Researcher: The target is ribosome-binding factor A from Phytoplasma: MNNITNKRRANLIYELLVDIVNDIIKDAQIGYITVTGVDLSNDLSFCNIFYTILNDTPELLSLVSKTLEENKREIRLRLAGKIQHMKKIPNLIFKYDESLTYGKKIDKILDNIIK

The starting design is a 94-residue minibinder: DNIRVKAMQPLLEGKRLRIIFRARFKSGHRADFLAVLKAKKPIKESDVKEIIEESRKKVLELLREGKLKKRGELAPFSVTVNGREVYAVLLKLN

Here is the predicted structure of the unmutated complex.
């Protein structure tokens, strides 16, 4: 079955969350939080929010995960205010986007260009 | 001009420089890109601002050419600052 409407809802949530997350989380060490994708469950109960940060040391990954969890309620409330037309406000699940760790692939491309 | 590109954050690590760029299109849609840059010799901190600006111009050029439409796509570019060439790969994050 084609879920075009759910994809449109996920895209709206993505666009809203980019600003909401970075407005609420103002930690200079974490820096800019990139939302890389949003998966909305078919019943609107859960929303997976994939993210990354530029300085992805283990310490900062732990900090951003903790900071997102501590602010999840506020993030969800701001989101709820912008998607009132949806009858259900999903629970937010923040997941670090491990699929964008392109270090070896990018390094290989650059090494071929440089040398 | 219907595409605006802004550098959001850099991270300098010796010969490597990582930069997040945000593009905003006339439609209101936005996208984030990671530029991973590498030079043959360590990049001087004093050159970083100029490298970012020249990279921003290259990113804008690539987007105007219709490159990098899908998440995960890669495109190479390079910039020259103070006679030194810095090579880059641009990745669409979203």
């Amino acid at each position: 079955m084609n879920n075009i409407t759910n994809k449109r809802r996920a895209n709206l949530i993505y666009e809203l969350l980019v600003d909401i997350v970075n407005d609420i989380i103002k930690d200079a060490q974490i820096g800019y939080i990139t939302v890389t994708g949003v998966d909305l469950s078919n019943d609107l109960s859960f929303c997976n929010i994939f993210y990354t940060i530029l300085n992805d040391t283990p310490e900062l990954l732990s900090l951003v995960s903790k900071t997102l969890e501590e602010n999840k309620r506020e993030i969800r409330l701001r989101l709820a205010g912008k998607i009132q037309h949806m009858k259900k406000i999903p629970n937010l699940i923040f997941k670090y986007d491990e699929s964008l760790t392109y270090g070896k692939k990018i390094d290989k491309i650059l090494d071929n260009i440089i040398k | 001009d219907n595409i605006r590109v802004k550098a959001m954050q850099p991270l300098l690590e010796g010969k490597r420089l990582r930069i997040i760029f945000r593009a905003r299109f006339k439609s209101g849609h936005r996208a984030d890109f990671l530029a991973v840059l590498k030079a043959k010799k360590p990049i001087k901190e004093s050159d970083v601002k100029e490298i970012i600006e020249e990279s921003r111009k290259k990113v804008l050029e690539l987007l105007r050419e219709g490159k990098l439409k899908k998440r995960g796509e890669l495109a190479p570019f390079s910039v020259t600052v103070n006679g030194r060439e810095v090579y880059a790969v641009l990745l669409k994050l979203n």

Modeller: All structures and binding effects here are computed predictions, not measurements.

Researcher: Will Val79Ile let the binder engage the target more strongly?

Modeller: No, it is predicted to engage about as strongly. Position 79 lies on the binder's fourth strand, and neither valine nor the slightly larger isoleucine makes lasting contact with the target. The starting design remains the incumbent, the best design so far and the basis for the next step.

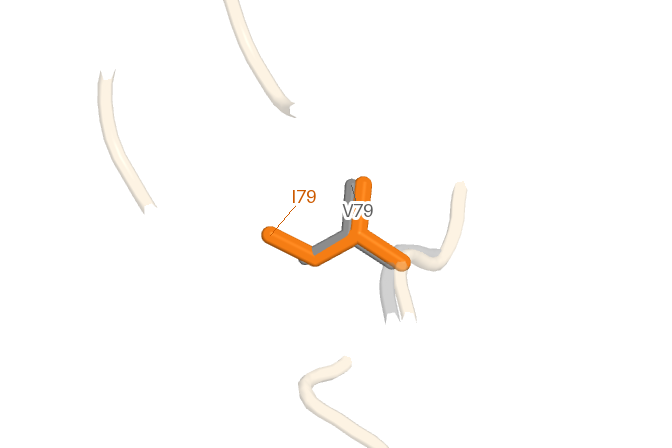
Val79Ile, with the old side chain gray and the new one orange; target residues, blue in close-ups, are too distant to appear here. These views use one predicted model apiece and draw its polar contacts as dashes; the text follows the consensus of the predictions, so the two can differ.

Researcher: Does Leu93Ser hurt binding?

Modeller: Yes, it hurts predicted binding, so leucine stays. From a binder loop, Leu93 rests against the target's Thr34 and Leu100, whereas serine only grazes target Tyr32. Other contacts shift too, with binder Leu11 leaving target Leu54 and Asn55. A small polar side chain probably cannot fill the space that leucine covers.

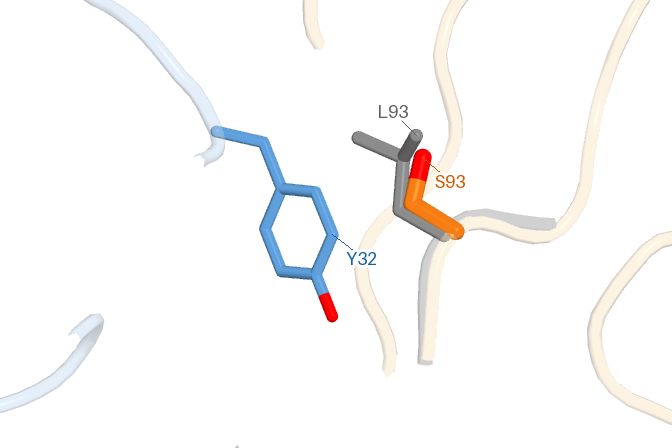
Leu93Ser near target Tyr32, with the old binder superimposed on the new pose.

Researcher: Choose one label for Arg16Lys/Lys40Arg/Leu91Met: beneficial, detrimental, or neutral.

Modeller: Beneficial, by prediction, and all three enter the incumbent. On the binder's fifth strand, Met91 keeps leucine's contact with target Tyr102 and also reaches Ile106. Binder loop residue Arg40 still lies against target Ile114 and adds a hydrogen bond to its backbone. On the binder's second strand, Lys16 preserves the salt bridge to target Asp107, while Arg18 loses its bridge to target Asp56. Methionine's flexibility and arginine's reach may both help, but no replacement can be credited alone.

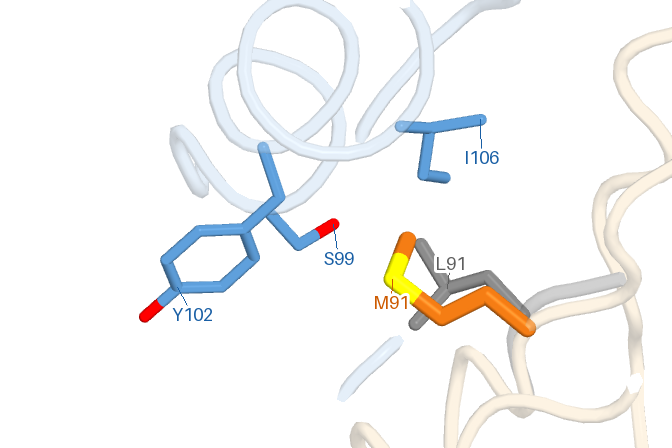
Leu91Met with target Ser99, Tyr102 and Ile106.

Researcher: Weaker or stronger: the binder with Asp32Gln?

Modeller: Neither, as modelled, and the incumbent stands. The aspartate, on the binder's third strand, hydrogen-bonds to target Tyr32 and sits against it and Thr34. Glutamine keeps that bond and adds bonds to target Tyr14 and the Val35 backbone. However, binder Asn94 loses its own bond to that backbone and binder Leu93 leaves target Thr34, so gains and losses may cancel.

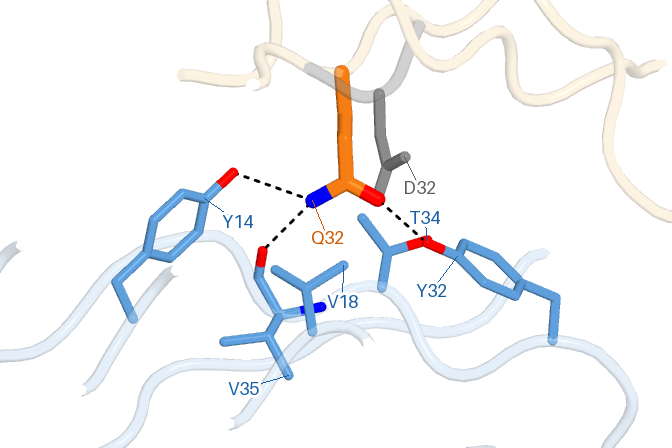
Asp32Gln with target Tyr14, Val18, Tyr32, Thr34 and Val35.

Researcher: What's the effect of Arg22His on binding?

Modeller: Positive, the predictions say, so His22 is carried forward. Arginine at this second-strand position forms a salt bridge with target Asp19 and both leans on and hydrogen-bonds to target Tyr32. Histidine retains only the hydrogen bond, while binder Arg30 gains contact with target Val18 and loses a bond to the Glu15 backbone. A shorter side chain may let its neighbour settle, though the contacts don't clearly explain the gain.

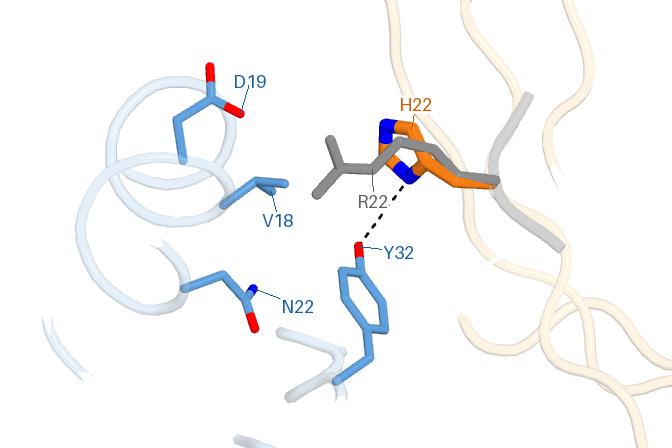
Arg22His with target Val18, Asp19, Asn22 and Tyr32.

Researcher: Will Ile20Met let the binder engage the target more strongly?

Modeller: No, far less strongly in the prediction, and it is dropped. Ile20, on the binder's second strand, touches both Tyr32 and Leu54 of the target. Methionine holds only the leucine, and binder Gln9 loses its hydrogen bond to the target's Tyr32 backbone. The branched shape of isoleucine seems to fit this hydrophobic patch better than a long, flexible chain.

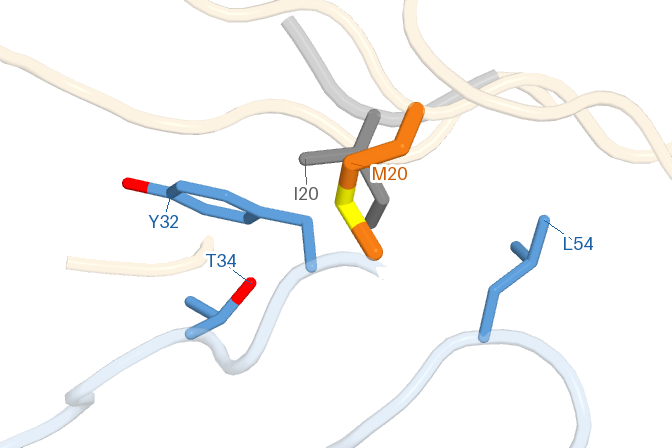
Ile20Met with target Tyr32, Thr34 and Leu54.

Researcher: Does Met8Lys hurt binding?

Modeller: Yes, it is expected to hurt, so methionine stays. Both side chains reach target Tyr32 from the binder's first strand, and binder Gln9 even gains contact with target Gly31. The contacts don't account for the loss, although partly burying a charge may carry a cost.

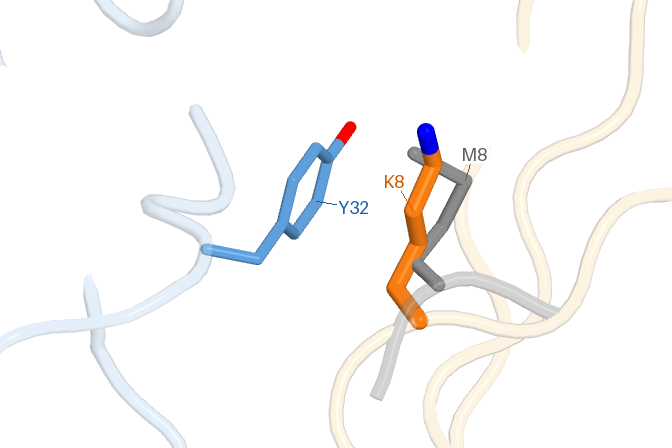
Met8Lys with target Tyr32.

Researcher: Is Ala39Ile beneficial, detrimental, or neutral?

Modeller: Detrimental to computed binding, and the incumbent is unchanged. The alanine, in a binder loop, just brushes target Ile114, and isoleucine finds no stable partner. Next door, binder Arg40 loses both its packing and its hydrogen bond with that target residue. The extra bulk may displace the loop, and new contacts from binder Lys16 to target Leu110 and Asp111 apparently don't compensate.

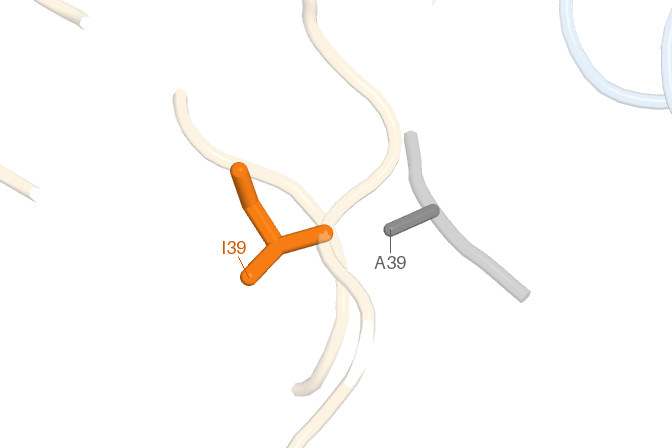
Ala39Ile, with no target residue near enough to be drawn.

Researcher: Weaker or stronger: the binder with Met8Tyr/Leu11Phe/Arg30Glu?

Modeller: Much weaker, as predicted, so none is kept. Binder Arg30, on the third strand, lies along target Glu15 and Val18 and pairs with Asp19. Glutamate keeps the backbone hydrogen bond to target Tyr14 but puts a negative charge beside that aspartate. On the binder's first strand, Tyr8 still meets target Tyr32, while Phe11 only skims target Leu54 and Asn55, where leucine sits snugly. Repulsion and looser packing are both plausible causes, and this step can't separate them.

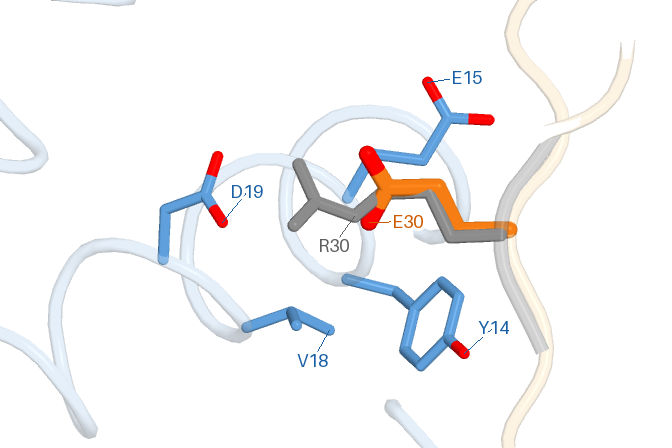
Arg30Glu with target Tyr14, Glu15, Val18 and Asp19.

Researcher: What's the effect of Gln9His/Tyr87Met/Asn94Met on binding?

Modeller: Negative, by a large predicted margin, and the incumbent stays. The variant can't be placed reliably on the target, so its contacts are unknown. In the incumbent, first-strand Gln9 bonds to the target's Tyr32 backbone, fifth-strand Tyr87 covers target Ile113 and Ile114, and terminal Asn94 bonds to target Tyr14 and the Val35 backbone. Methionine offers neither an aromatic ring nor a side-chain amide, so several anchors may be lost together.

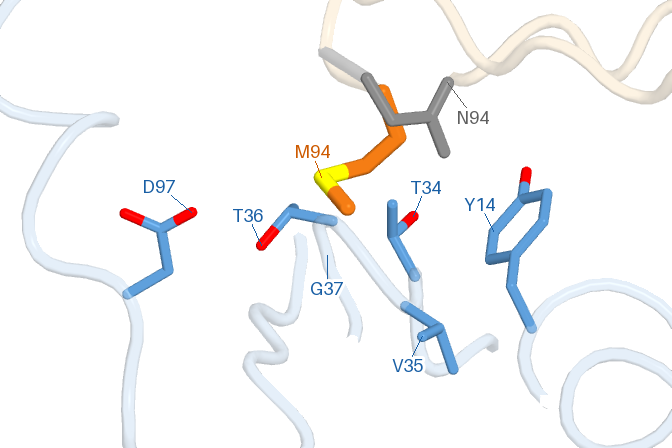
Asn94Met superimposed on the earlier design's pose, with target Tyr14, Thr34, Val35 and Thr36.

Researcher: Will Met8Leu/Ile20Leu/Arg30Tyr let the binder engage the target more strongly?

Modeller: No, less strongly as modelled, so the set is left behind. Both leucines keep their predecessors' partners, target Tyr32 for position 8 and target Tyr32 and Leu54 for position 20. Binder Tyr30 spreads over target Tyr14, Glu15 and Val18 but cannot form the salt bridge to Asp19. That missing charge may matter, even with binder Arg18 regaining its bridge to target Asp56, but the leucines could also contribute.

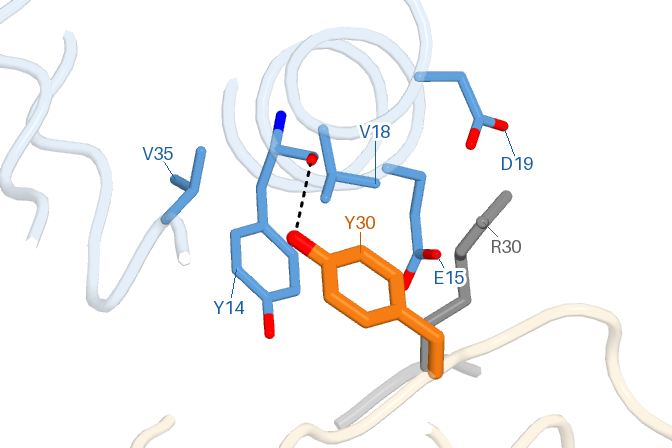
Arg30Tyr with target Tyr14, Glu15, Val18, Asp19 and Val35.

Researcher: Does Arg18Val hurt binding?

Modeller: Yes, predicted binding suffers badly, and arginine is retained. Either residue contacts target Leu54 from the binder's second strand. The losses appear elsewhere: binder Leu11 leaves target Asn55, and binder Leu74 leaves target Ile106. The incumbent has no salt bridge here to lose, so arginine's length or charge may help position the binder, though the contacts explain little of so large a drop.

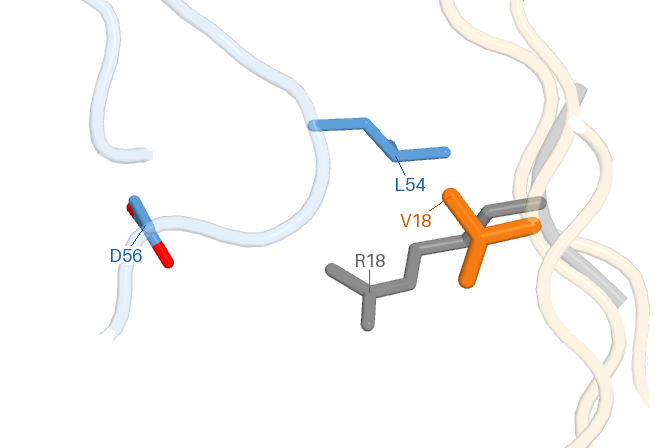
Arg18Val with target Leu54 and Asp56.

Researcher: Choose one label for Arg71Asn: beneficial, detrimental, or neutral.

Modeller: Detrimental in the prediction, so it isn't adopted. Arg71 extends from a binder loop to form a salt bridge with target Asp97 and a hydrogen bond with Ser99. Asparagine makes no persistent contact, probably because it is too short and has no charge to attract the aspartate.

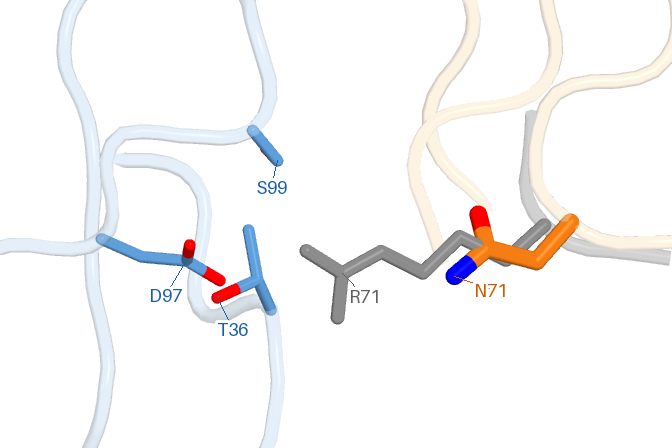
Arg71Asn with target Thr36, Asp97 and Ser99.

Researcher: Weaker or stronger: the binder with Arg18Gly/Val36Ala/Leu74Ile?

Modeller: Far weaker, by computation, and the incumbent holds. No trustworthy arrangement of the complex emerges. In the incumbent, Arg18 meets target Leu54, third-strand Val36 nestles against target Ile106 and Leu110, and fourth-strand Leu74 also touches that isoleucine. Glycine and alanine remove packing surface, and glycine can loosen a strand. Given the Arg18Val result, losing arginine is a likely contributor, but each replacement's share is unknown.

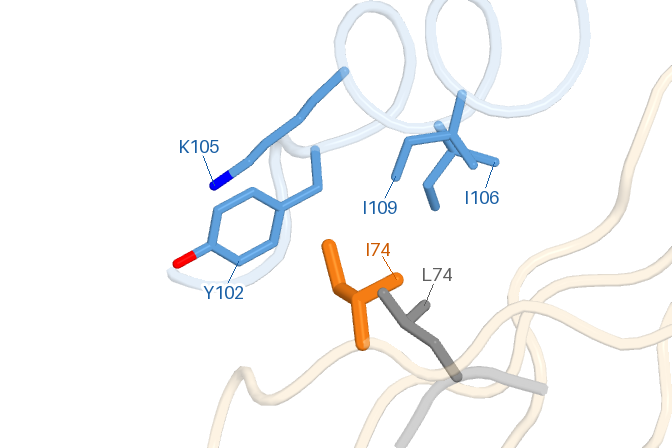
Leu74Ile with target Tyr102, Lys105, Ile106 and Ile109.

Researcher: What's the effect of Arg18Val/Leu34Tyr/Asn94Ser on binding?

Modeller: Negative, with a large predicted loss, so all are discarded. On the binder's third strand, Tyr34 reaches target Leu54 and Ile106, where leucine makes only glancing contact with Leu54 and Leu100. Binder Ser94 keeps the hydrogen bond to target Tyr14 but loses the one to the Val35 backbone. Binder Val18 still touches target Leu54. Since Arg18Val is very damaging alone, it could explain this result, and its companions don't rescue it.

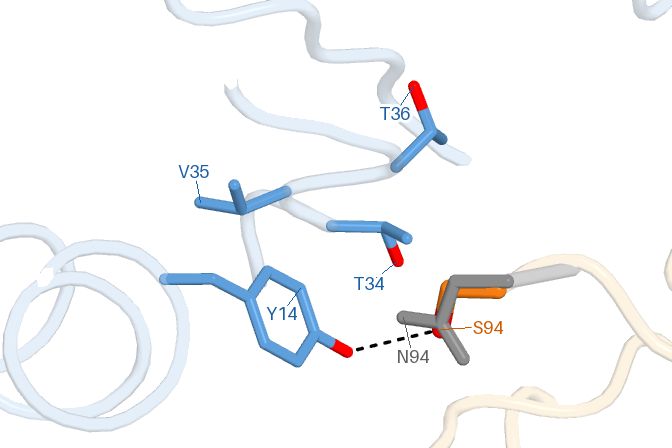
Asn94Ser with target Tyr14, Thr34, Val35 and Thr36.

Researcher: Will His22Gln let the binder engage the target more strongly?

Modeller: No, about as strongly, the prediction suggests, so histidine stays. Glutamine likewise hydrogen-bonds to target Tyr32, while binder Arg30 trades its backbone bond with target Tyr14 for a salt bridge with Glu15. A medium-sized polar side chain seems sufficient here.

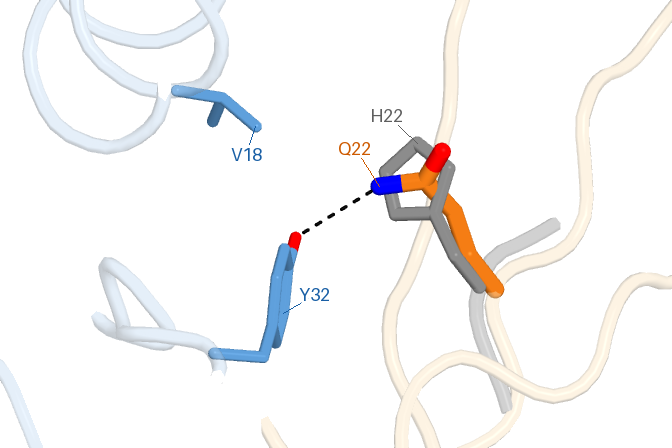
His22Gln with target Val18 and Tyr32.

Researcher: Does Pro10Tyr hurt binding?

Modeller: No, it is predicted to help, and Tyr10 joins the incumbent. Both residues make only faint contact with target Leu54, so direct packing doesn't explain the gain. Elsewhere, binder Arg24 acquires a salt bridge with target Asp19. Proline lacks a backbone amide hydrogen and often distorts strands, so replacing it in the binder's first strand may let the sheet sit better.

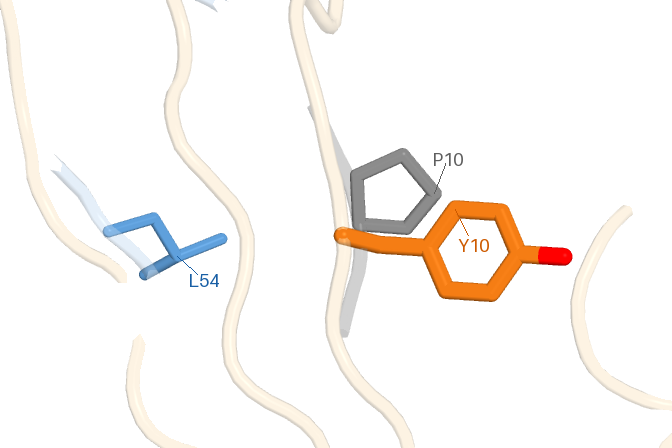
Pro10Tyr with target Leu54.

Researcher: Which design is best overall?

Modeller: The one carrying Pro10Tyr/Arg16Lys/Arg22His/Lys40Arg/Leu91Met. It is predicted to bind far better than the start, and its interface is modelled with confidence.

Its sequence is: DNIRVKAMQYLLEGKKLRIIFHARFKSGHRADFLAVLKARKPIKESDVKEIIEESRKKVLELLREGKLKKRGELAPFSVTVNGREVYAVLMKLN

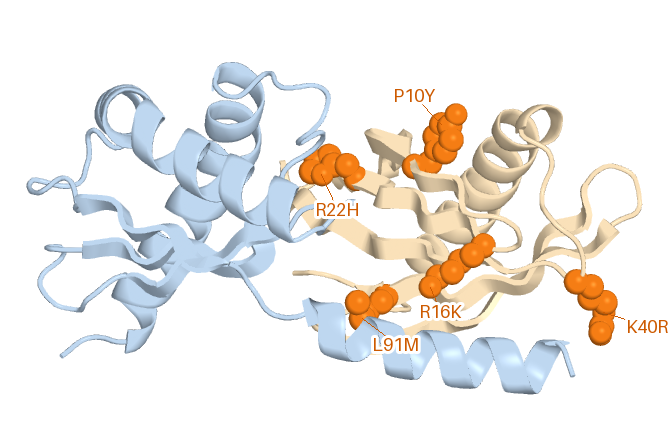
The whole final complex, with the target pale blue, the binder pale orange and side chains that differ from the start as orange spheres.

Researcher: What does this target want from a binder?

Modeller: The predictions favor a sheet with closely fitted hydrophobic surfaces. Around target Tyr32 and Leu54, that means binder Met8, Leu11 and especially branched Ile20, alongside the long side chain of Arg18. The target helix from Tyr102 to Ile114 takes nonpolar or aromatic groups from binder Val36, Leu74, Tyr87, Val89 and Met91, although none is tested alone. Binder Leu93 adds nonpolar bulk against target Thr34.

They also favor positive charges facing the target's aspartates: binder Arg24 and Arg30 at target Asp19, Arg71 at target Asp97, Lys16 at target Asp107 and Lys38 at target Asp111. Binder Gln9, His22, Asp32 and Asn94 supply hydrogen bonds, with glutamine serving about equally at 22 or 32. Tyrosine is preferred to proline at binder position 10.

In the binder, the predictions argue against shortening Arg18, Arg71 or Leu93, and against methionine at 20, lysine at 8 or extra bulk at 39. Removing the positive charge at 30 also looks risky, though that evidence comes only from combined replacements.